# Fitting a helical minibinder to an acyl-CoA dehydrogenase family protein

How do you cover a surface that is greasy in some places and charged in others? Hydrophobic side chains benefit from being buried, while charged ones need water or a partner, and here the two kinds sit side by side on neighboring helices. Our target is a bacterial acyl-CoA dehydrogenase family protein, possibly just one domain of it.

Target sequence: MLPVPKNDLETYQQIQTMARKFADEVIRPVAEKLDHDESFPSDIYQKMGELGLFGITVPDTLGGVGLDSYAYAIVMEELSRGYASIADQCGLVELIGTLLTRYGTPEQQRSWIPEVVSARKKVAYCI

Starting minibinder, 67 residues: SKRDIARAAFELAEDGDKEVAEQAAAYLKAISKGDPELSRLASELLEAIRRGDIDRARETLDRIERQ

The two are predicted to dock like this:
Amino acid sequence: MLPVPKNDLETYQQIQTMARKFADEVIRPVAEKLDHDESFPSDIYQKMGELGLFGITVPDTLGGVGLDSYAYAIVMEELSRGYASIADQCGLVELIGTLLTRYGTPEQQRSWIPEVVSARKKVAYCI
Amino acid sequence: SKRDIARAAFELAEDGDKEVAEQAAAYLKAISKGDPELSRLASELLEAIRRGDIDRARETLDRIERQ
């Protein structure tokens, strides 16, 4: 099953370029240290939340960016170029957002999703 | 939120990550096409970052956050 793009071409190009630059310039320079420390740097986690990388497909009314799964796939590909476990964290947060959107009450959605996708609340690191 | 993206772009520029900051602002502009005022402010933020004009970038961020 292939996703059908729902956003315009410029949006895909800009999120791709932004994610690539973030991976190349913010993630990759510290990737060796992260392997030794086996930790997720708090400042990188915070910046990812602010840039909307934890809520690509989450509606903007819940604090996400409201893009489609094609944009999500682009971001995942570009982040994994920098450090694969950081990309895995994006996948975990996106999954949690999807489950809350599908199965949470409106109150649970409003109280939890904005905090999780903004990185104000950290999701447990799953490695 | 889109305000958070603007703040992240500004903070990246302050930290010396100019190219990432430019791309974050360009991304904000692209996803804000449905809001002409925000799109215009995102363009101003992008141009300020490109020029290294941090004072102008901060002023523009303040206007975005007041929306």
């Amino acid at each position: 099953m292939l996703p059908v793009p729902k956003n315009d071409l410029e949006t895909y190009q800009q999120i791709q370029t932004m994610a690539r630059k973030f991976a190349d310039e913010v993630i990759r320079p510290v990737a060796e240290k992260l392997d030794h420390d086996e930790s997720f740097p708090s400042d990188i986690y915070q910046k990812m939340g602010e840039l909307g990388l934890f809520g690509i497909t989450v509606p903007d009314t819940l604090g996400g960016v409201g893009l489609d799964s094609y944009a999500y796939a682009i971001v995942m590909e570009e982040l994994s170029r920098g450090y694969a476990s950081i990309a895995d964290q994006c996948g975990l947060v996106e999954l949690i957002g999807t489950l809350l959107t599908r199965y949470g009450t409106p109150e649970q959605q409003r109280s939890w999703i904005p905090e999780v996708v903004s990185a104000r609340k950290k999701v447990a690191y799953c490695i | 939120s889109k305000r958070d993206i603007a703040r992240a772009a500004f903070e990246l520029a302050e930290d010396g990550d100019k190219e990432v900051a430019e791309q974050a602002a360009a991304y904000l502009k692209a996803i804000s096409k449905g809001d002409p005022e925000l799109s215009r402010l995102a363009s101003e933020l992008l141009e300020a970052i490109r020029r290294g004009d941090i004072d102008r970038a901060r002023e523009t961020l303040d206007r975005i956050e007041r929306q």

The binder's first helix lies along target Lys47, Glu50 and Leu51, and its second runs across the stretch from target Glu10 to Glu25. Every structure and binding verdict here is a prediction from a modeled interface, not a measurement. Each mutant is made from the current lead and compared with it.

## 1. A24M

The predicted effect of A24M is strongly negative. Ala24, on the binder's second helix, only grazes target Met18 and Leu51. Methionine might seem a natural partner for them, but the mutant cannot be placed reliably on the target. Perhaps the gap is too narrow for a long side chain.

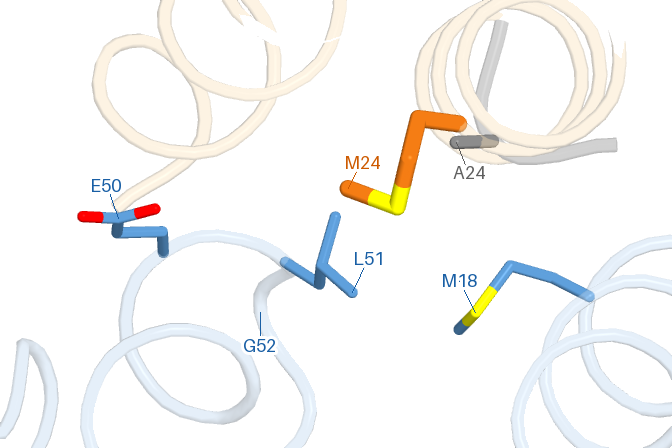
A24M near target Met18, Glu50, Leu51 and Gly52, with the old side chain gray, the new one orange and the target's residues blue. Only one of the repeated predictions is pictured each time, with dashes for its possible hydrogen bonds; some don't hold up in repeat predictions, and the text doesn't count them.

## 2. L12I

L12I is heavily disfavored by the calculation. Leu12, on the first helix, rests against target Lys47, and with isoleucine no dependable complex emerges. The two are isomers, so shape is the likely issue: isoleucine branches right beside the backbone.

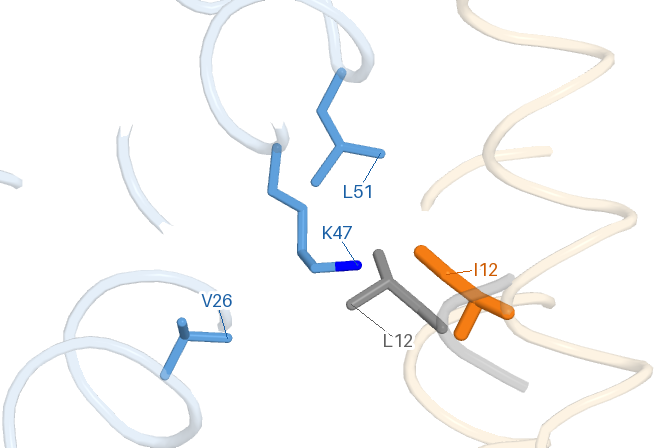
L12I with target Val26, Lys47 and Leu51.

## 3. Y27F

With Y27F, the design is expected to be a stronger binder. Tyr27, on the second helix, lies against target Gln14, Ile15 and Met18. Phenylalanine keeps all three and adds target Val65 and Leu67. Losing the hydroxyl plausibly lets the ring settle into this greasy patch without burying a polar group. This mutant becomes the current lead.

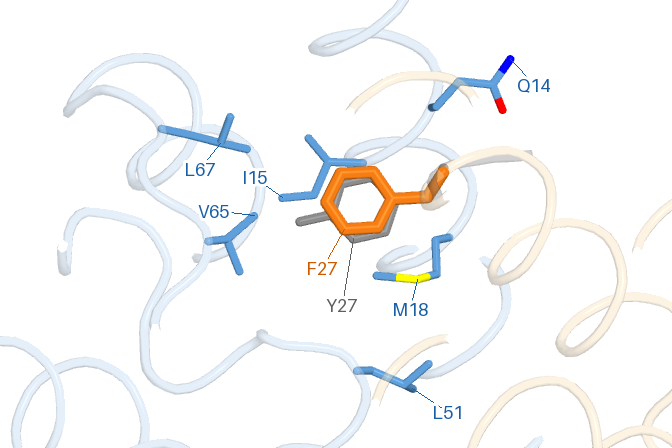
Y27F among target Gln14, Ile15, Met18, Leu51, Val65 and Leu67.

## 4. A8Q

For A8Q, the predicted effect is large and negative. Ala8 puts its methyl group against target Glu50 and Leu51, and the glutamine mutant has no trustworthy binding geometry. The first helix may approach too closely here to admit anything longer.

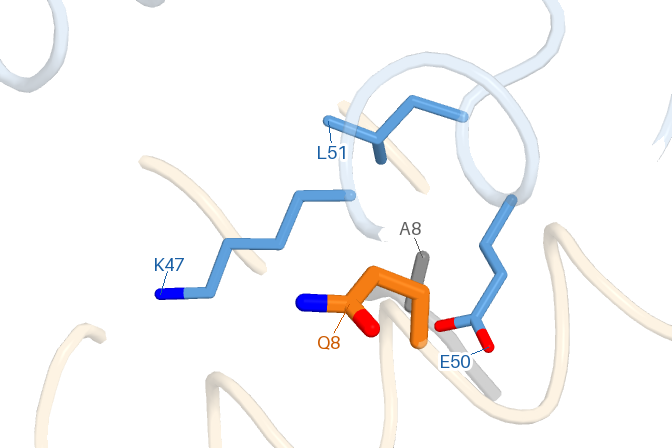
A8Q facing target Lys47, Glu50 and Leu51.

## 5. E19D and A30G

Together, E19D and A30G are expected to give a much weaker binder. On the second helix, Glu19 forms a salt bridge with target Lys21 near the like-charged Glu25, while Ala30 touches target Glu10 and Gln14. Aspartate shortens the acid's reach, and glycine removes a methyl and tends to loosen helices. The mutant's placement is uncertain, and this pair alone cannot tell us which replacement matters.

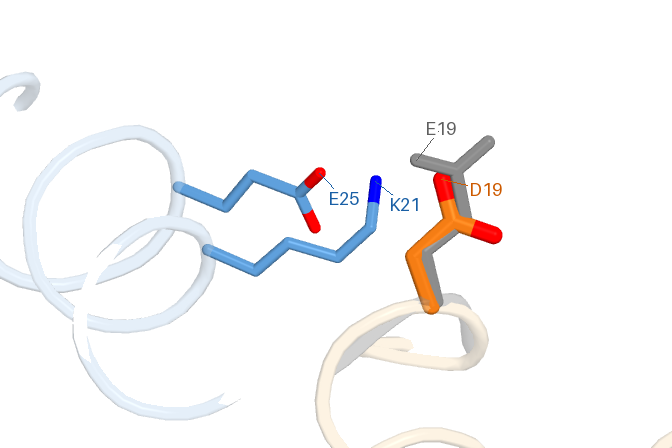
E19D beside target Lys21 and Glu25.

## 6. D15S and A26F

The calculation strongly disfavors D15S with A26F. Serine removes the charge that pairs binder Asp15 with target Lys47. Phenylalanine puts a large ring where binder Ala26 just brushes target Gln14. No reliable complex results, and either replacement, or both, could be responsible.

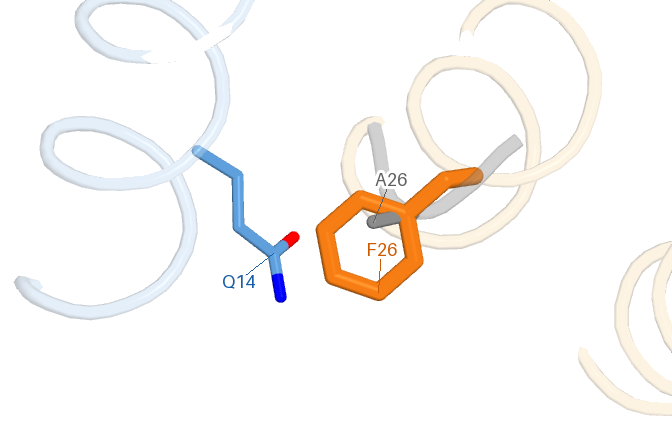
A26F next to target Gln14.

## 7. D4E

D4E has a negative predicted effect. Asp4, early in the first helix, leans on target Glu50. Glutamate keeps that contact and even gains a salt bridge to target Arg120. The contacts do not explain the decline, so an extra salt bridge is no guarantee of progress.

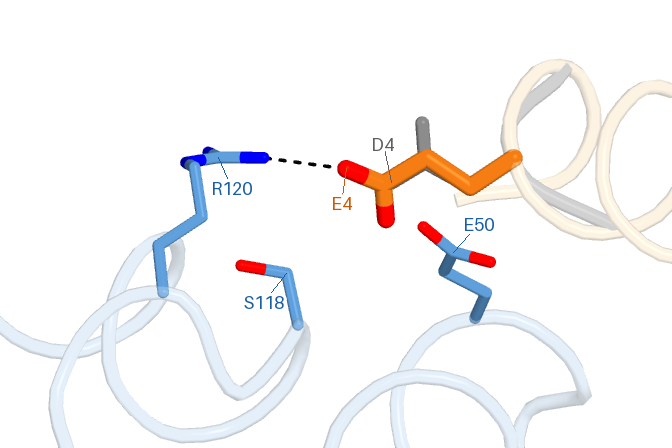
D4E with target Glu50, Ser118 and Arg120.

## 8. E11N

The E11N mutant is expected to be a weaker binder. Glu11, on the first helix, sits near target Glu50, so you might think removing its charge would help. But asparagine hardly reaches Glu50, and binder Asp4 loses its own contact there. The lost contact may outweigh any relief from repulsion.

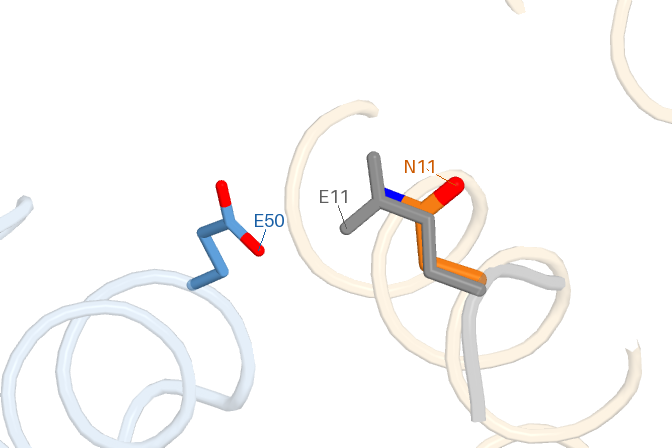
E11N opposite target Glu50.

## 9. F27T

F27T is disfavored by a wide margin in the calculation. The binder's ring spans target Gln14, Ile15, Met18, Val65 and Leu67, and with threonine the model finds no convincing arrangement. A short, partly polar side chain presumably leaves that patch uncovered.

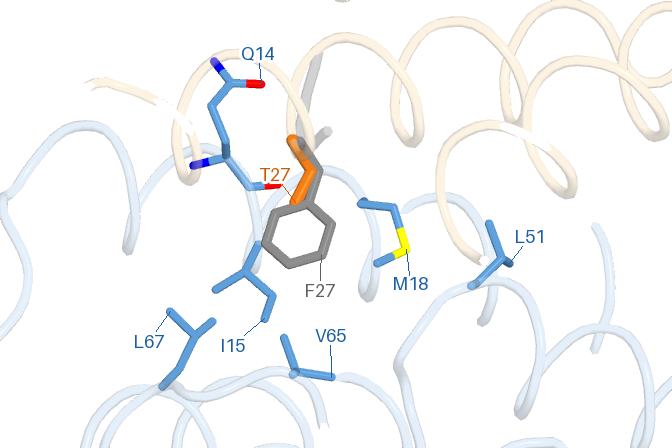
F27T with target Gln14, Ile15, Met18, Leu51, Val65 and Leu67.

## 10. A8V

A8V is expected to make a far weaker binder. Valine is hydrophobic like the alanine it replaces against target Glu50 and Leu51, yet it too leaves the binding geometry unresolved. With both glutamine and valine faring badly, lack of room is a likelier explanation than polarity.

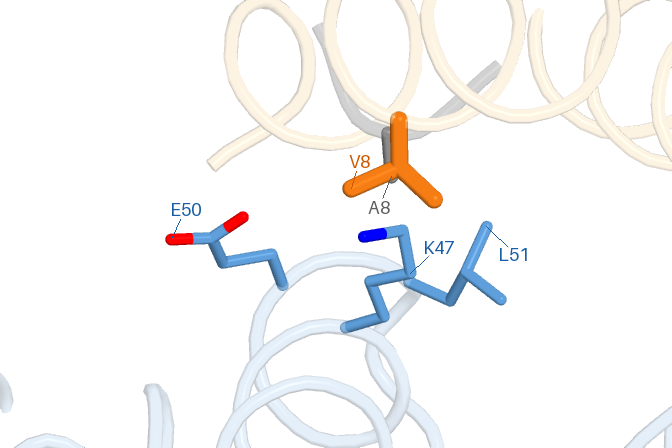
A8V facing target Lys47, Glu50 and Leu51.

## 11. E19D and Q23A

The combination of E19D and Q23A is favored by the calculation. Binder Asp19 still touches target Lys21 and stays near Glu25, but the salt bridge is gone. One turn along, Ala23 keeps glutamine's contacts with target Thr17 and Met18 and gives up Lys21. Elsewhere, binder Glu11 takes over the salt bridge to target Lys47 from Asp15, and binder Ser1 loses its backbone hydrogen bond to target Gly63.

Shorter side chains may let the second helix sit more comfortably, though neither replacement can take sole credit. Both enter the current lead. Since aspartate is acceptable here, suspicion in mutant 5 shifts toward the glycine.

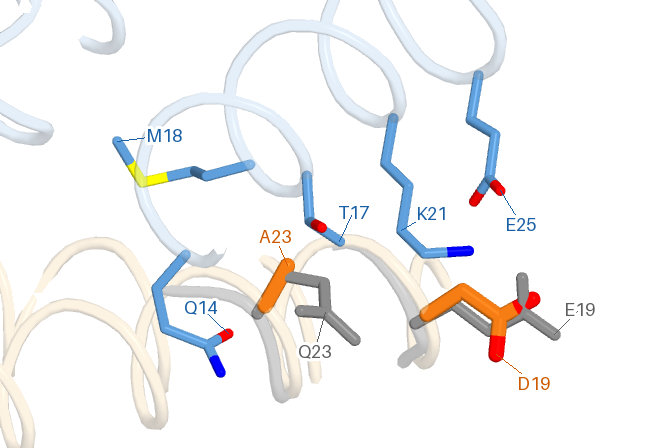
Q23A and E19D along target Gln14, Thr17, Met18, Lys21 and Glu25.

## 12. A23F and A30E

The predicted effect of A23F with A30E is sharply negative. Binder Ala23 sits against target Thr17 and Met18, where a ring could be crowded. Binder Ala30 touches target Glu10 and Gln14, where another acid could be repelled. The complex is too uncertain to read, and we cannot separate these possibilities.

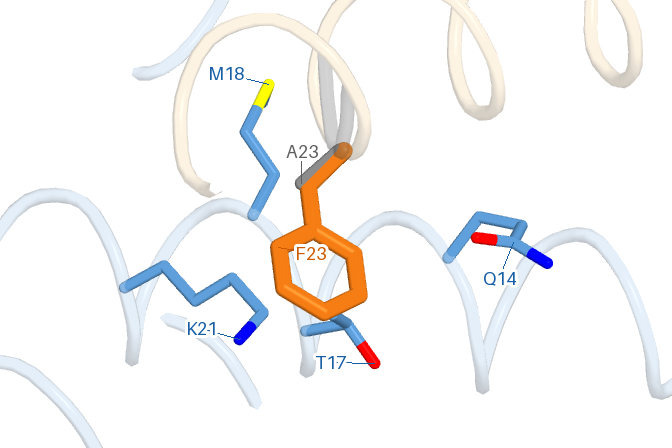
A23F, with the mutant laid onto the earlier design's pose, near target Gln14, Thr17, Met18 and Lys21.

## 13. A30S

A30S is expected to yield a stronger binder. Serine preserves alanine's contacts with target Glu10 and Gln14 and adds Thr11, to which it hydrogen-bonds through its backbone. The bond between binder Ser1 and target Gly63 also returns. A small polar residue seems to suit this polar edge of the site, and we carry it into the current lead.

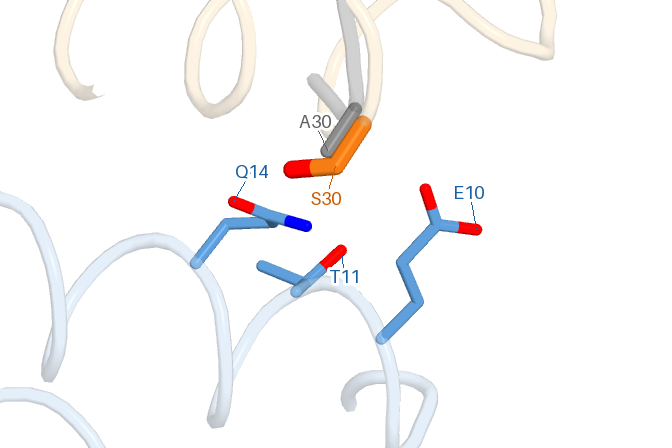
A30S with target Glu10, Thr11 and Gln14.

## 14. L12E and V20M

The calculation disfavors L12E paired with V20M. Binder Leu12, by now touching both target Lys47 and Leu51, becomes a glutamate that forms a salt bridge with Lys47, while binder Glu11 loses that bridge. Binder Met20 keeps valine's contacts with target Lys21 and Phe22 but drops Glu25.

The changes spread: binder Asp4 trades target Glu50 for Arg120, binder Ile5 and Ile31 pick up target Gly52 and Leu67, and the Ser1 hydrogen bond disappears. Swapping hydrophobic contact for a bridge the binder already had may be a poor bargain, but neither replacement is tested alone.

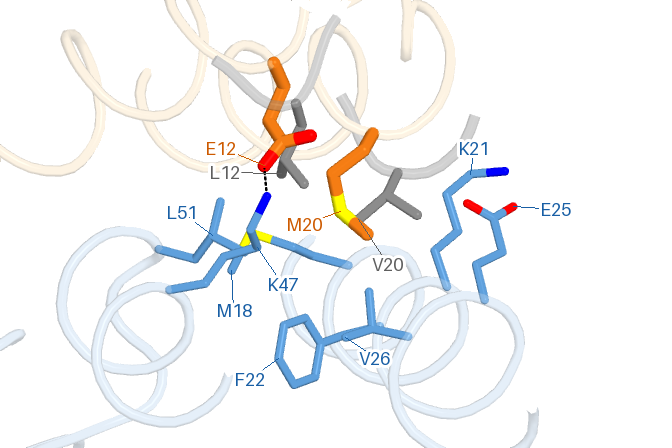
V20M and L12E with target Met18, Lys21, Phe22, Glu25, Val26, Lys47 and Leu51.

## 15. D19M

For D19M, the predicted effect is negative. Methionine keeps binder Asp19's contact with target Lys21 and removes the like charge near target Glu25, so the contacts alone do not account for this. An acid may still benefit from the nearby lysine without forming a salt bridge.

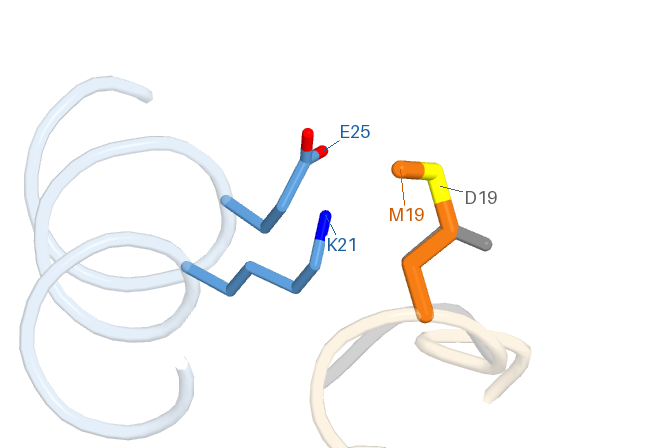
D19M beside target Lys21 and Glu25.

## 16. F27Q

With F27Q, we expect a much weaker binder. Glutamine makes a hydrogen bond to the backbone of target Leu51 but gives up the ring's packing across the hydrophobic patch. Binder Ala24 loses its contact with target Met18, and binder Ser30 loses Glu10 and changes how it bonds to Thr11. Binder Ile31 gains target Leu67. Like threonine, glutamine appears a poor substitute for a broad nonpolar face.

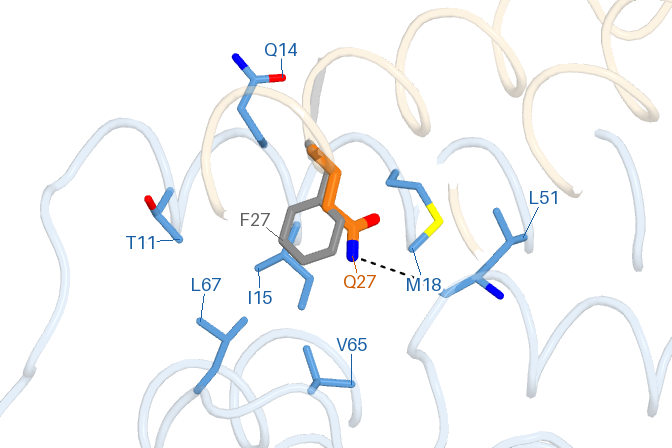
F27Q among target Thr11, Gln14, Ile15, Met18, Leu51, Val65 and Leu67.

## 17. D17L and V20I

D17L with V20I is strongly disfavored by the calculation. In the binder's loop, leucine only skims target Val26, as aspartate did. Binder Ile20 retains target Lys21 and Phe22, but exchanges valine's packing against Glu25 for a backbone hydrogen bond to it. Ser1 again loses its bond to target Gly63. These modest shifts do not explain so large a drop or single out either replacement.

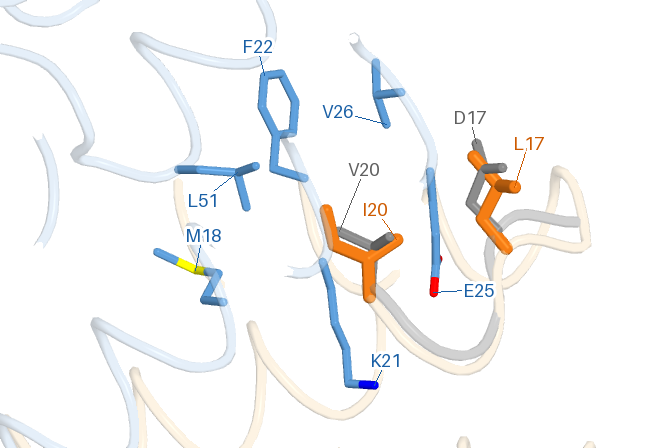
V20I and D17L with target Met18, Lys21, Phe22, Glu25, Val26 and Leu51.

## 18. A23S

The predicted effect of A23S is essentially neutral. Serine touches target Thr17 and Met18 just as alanine does, which suggests that a small side chain works here with or without a hydroxyl. The current lead keeps its alanine.

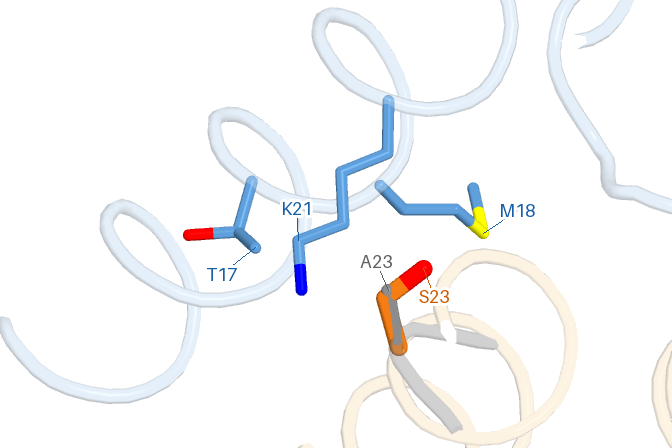
A23S against target Thr17, Met18 and Lys21.

## What this target wants

The best design overall carries E19D, Q23A, Y27F and A30S. Its interface is modeled with confidence, and it is expected to be a much stronger binder than the starting design.

Final sequence: SKRDIARAAFELAEDGDKDVAEAAAAFLKSISKGDPELSRLASELLEAIRRGDIDRARETLDRIERQ

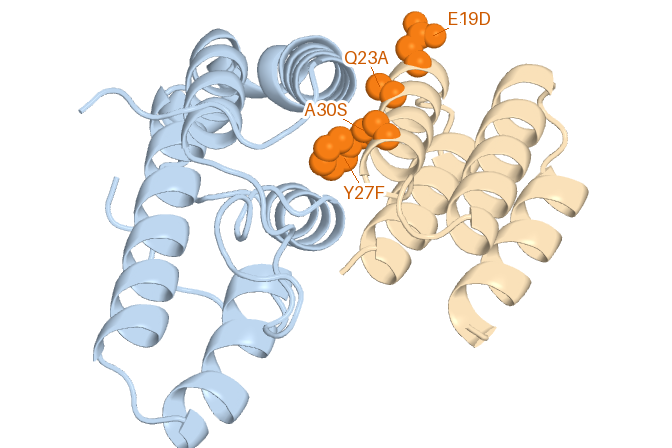
The final complex, with the target pale blue, the binder pale orange and the side chains that differ from the start as orange spheres.

The predictions favor phenylalanine at binder position 27, covering target Ile15, Met18, Val65 and Leu67. Tyrosine does less well, and threonine and glutamine far less. They also favor small residues where the helices approach the target: alanine at binder positions 8 and 24, alanine or serine at 23, and serine at 30 beside target Thr11.

Binder Ile5 and Leu12 supply hydrophobic contact with target Leu51, and binder Val20 with target Phe22. Valine was only replaced in pairs, so its case is less certain. Around these, the preferred design keeps Asp4 against target Glu50, Glu11 paired with target Lys47, Asp19 beside target Lys21, and Lys33 bridging target Asp8 and Glu10.

The calculations argue against added bulk at binder positions 8 and 24, isoleucine at 12, and a small or polar substitute for the ring at 27. They also warn against assuming that a new salt bridge, or one less repulsion, must improve predicted binding.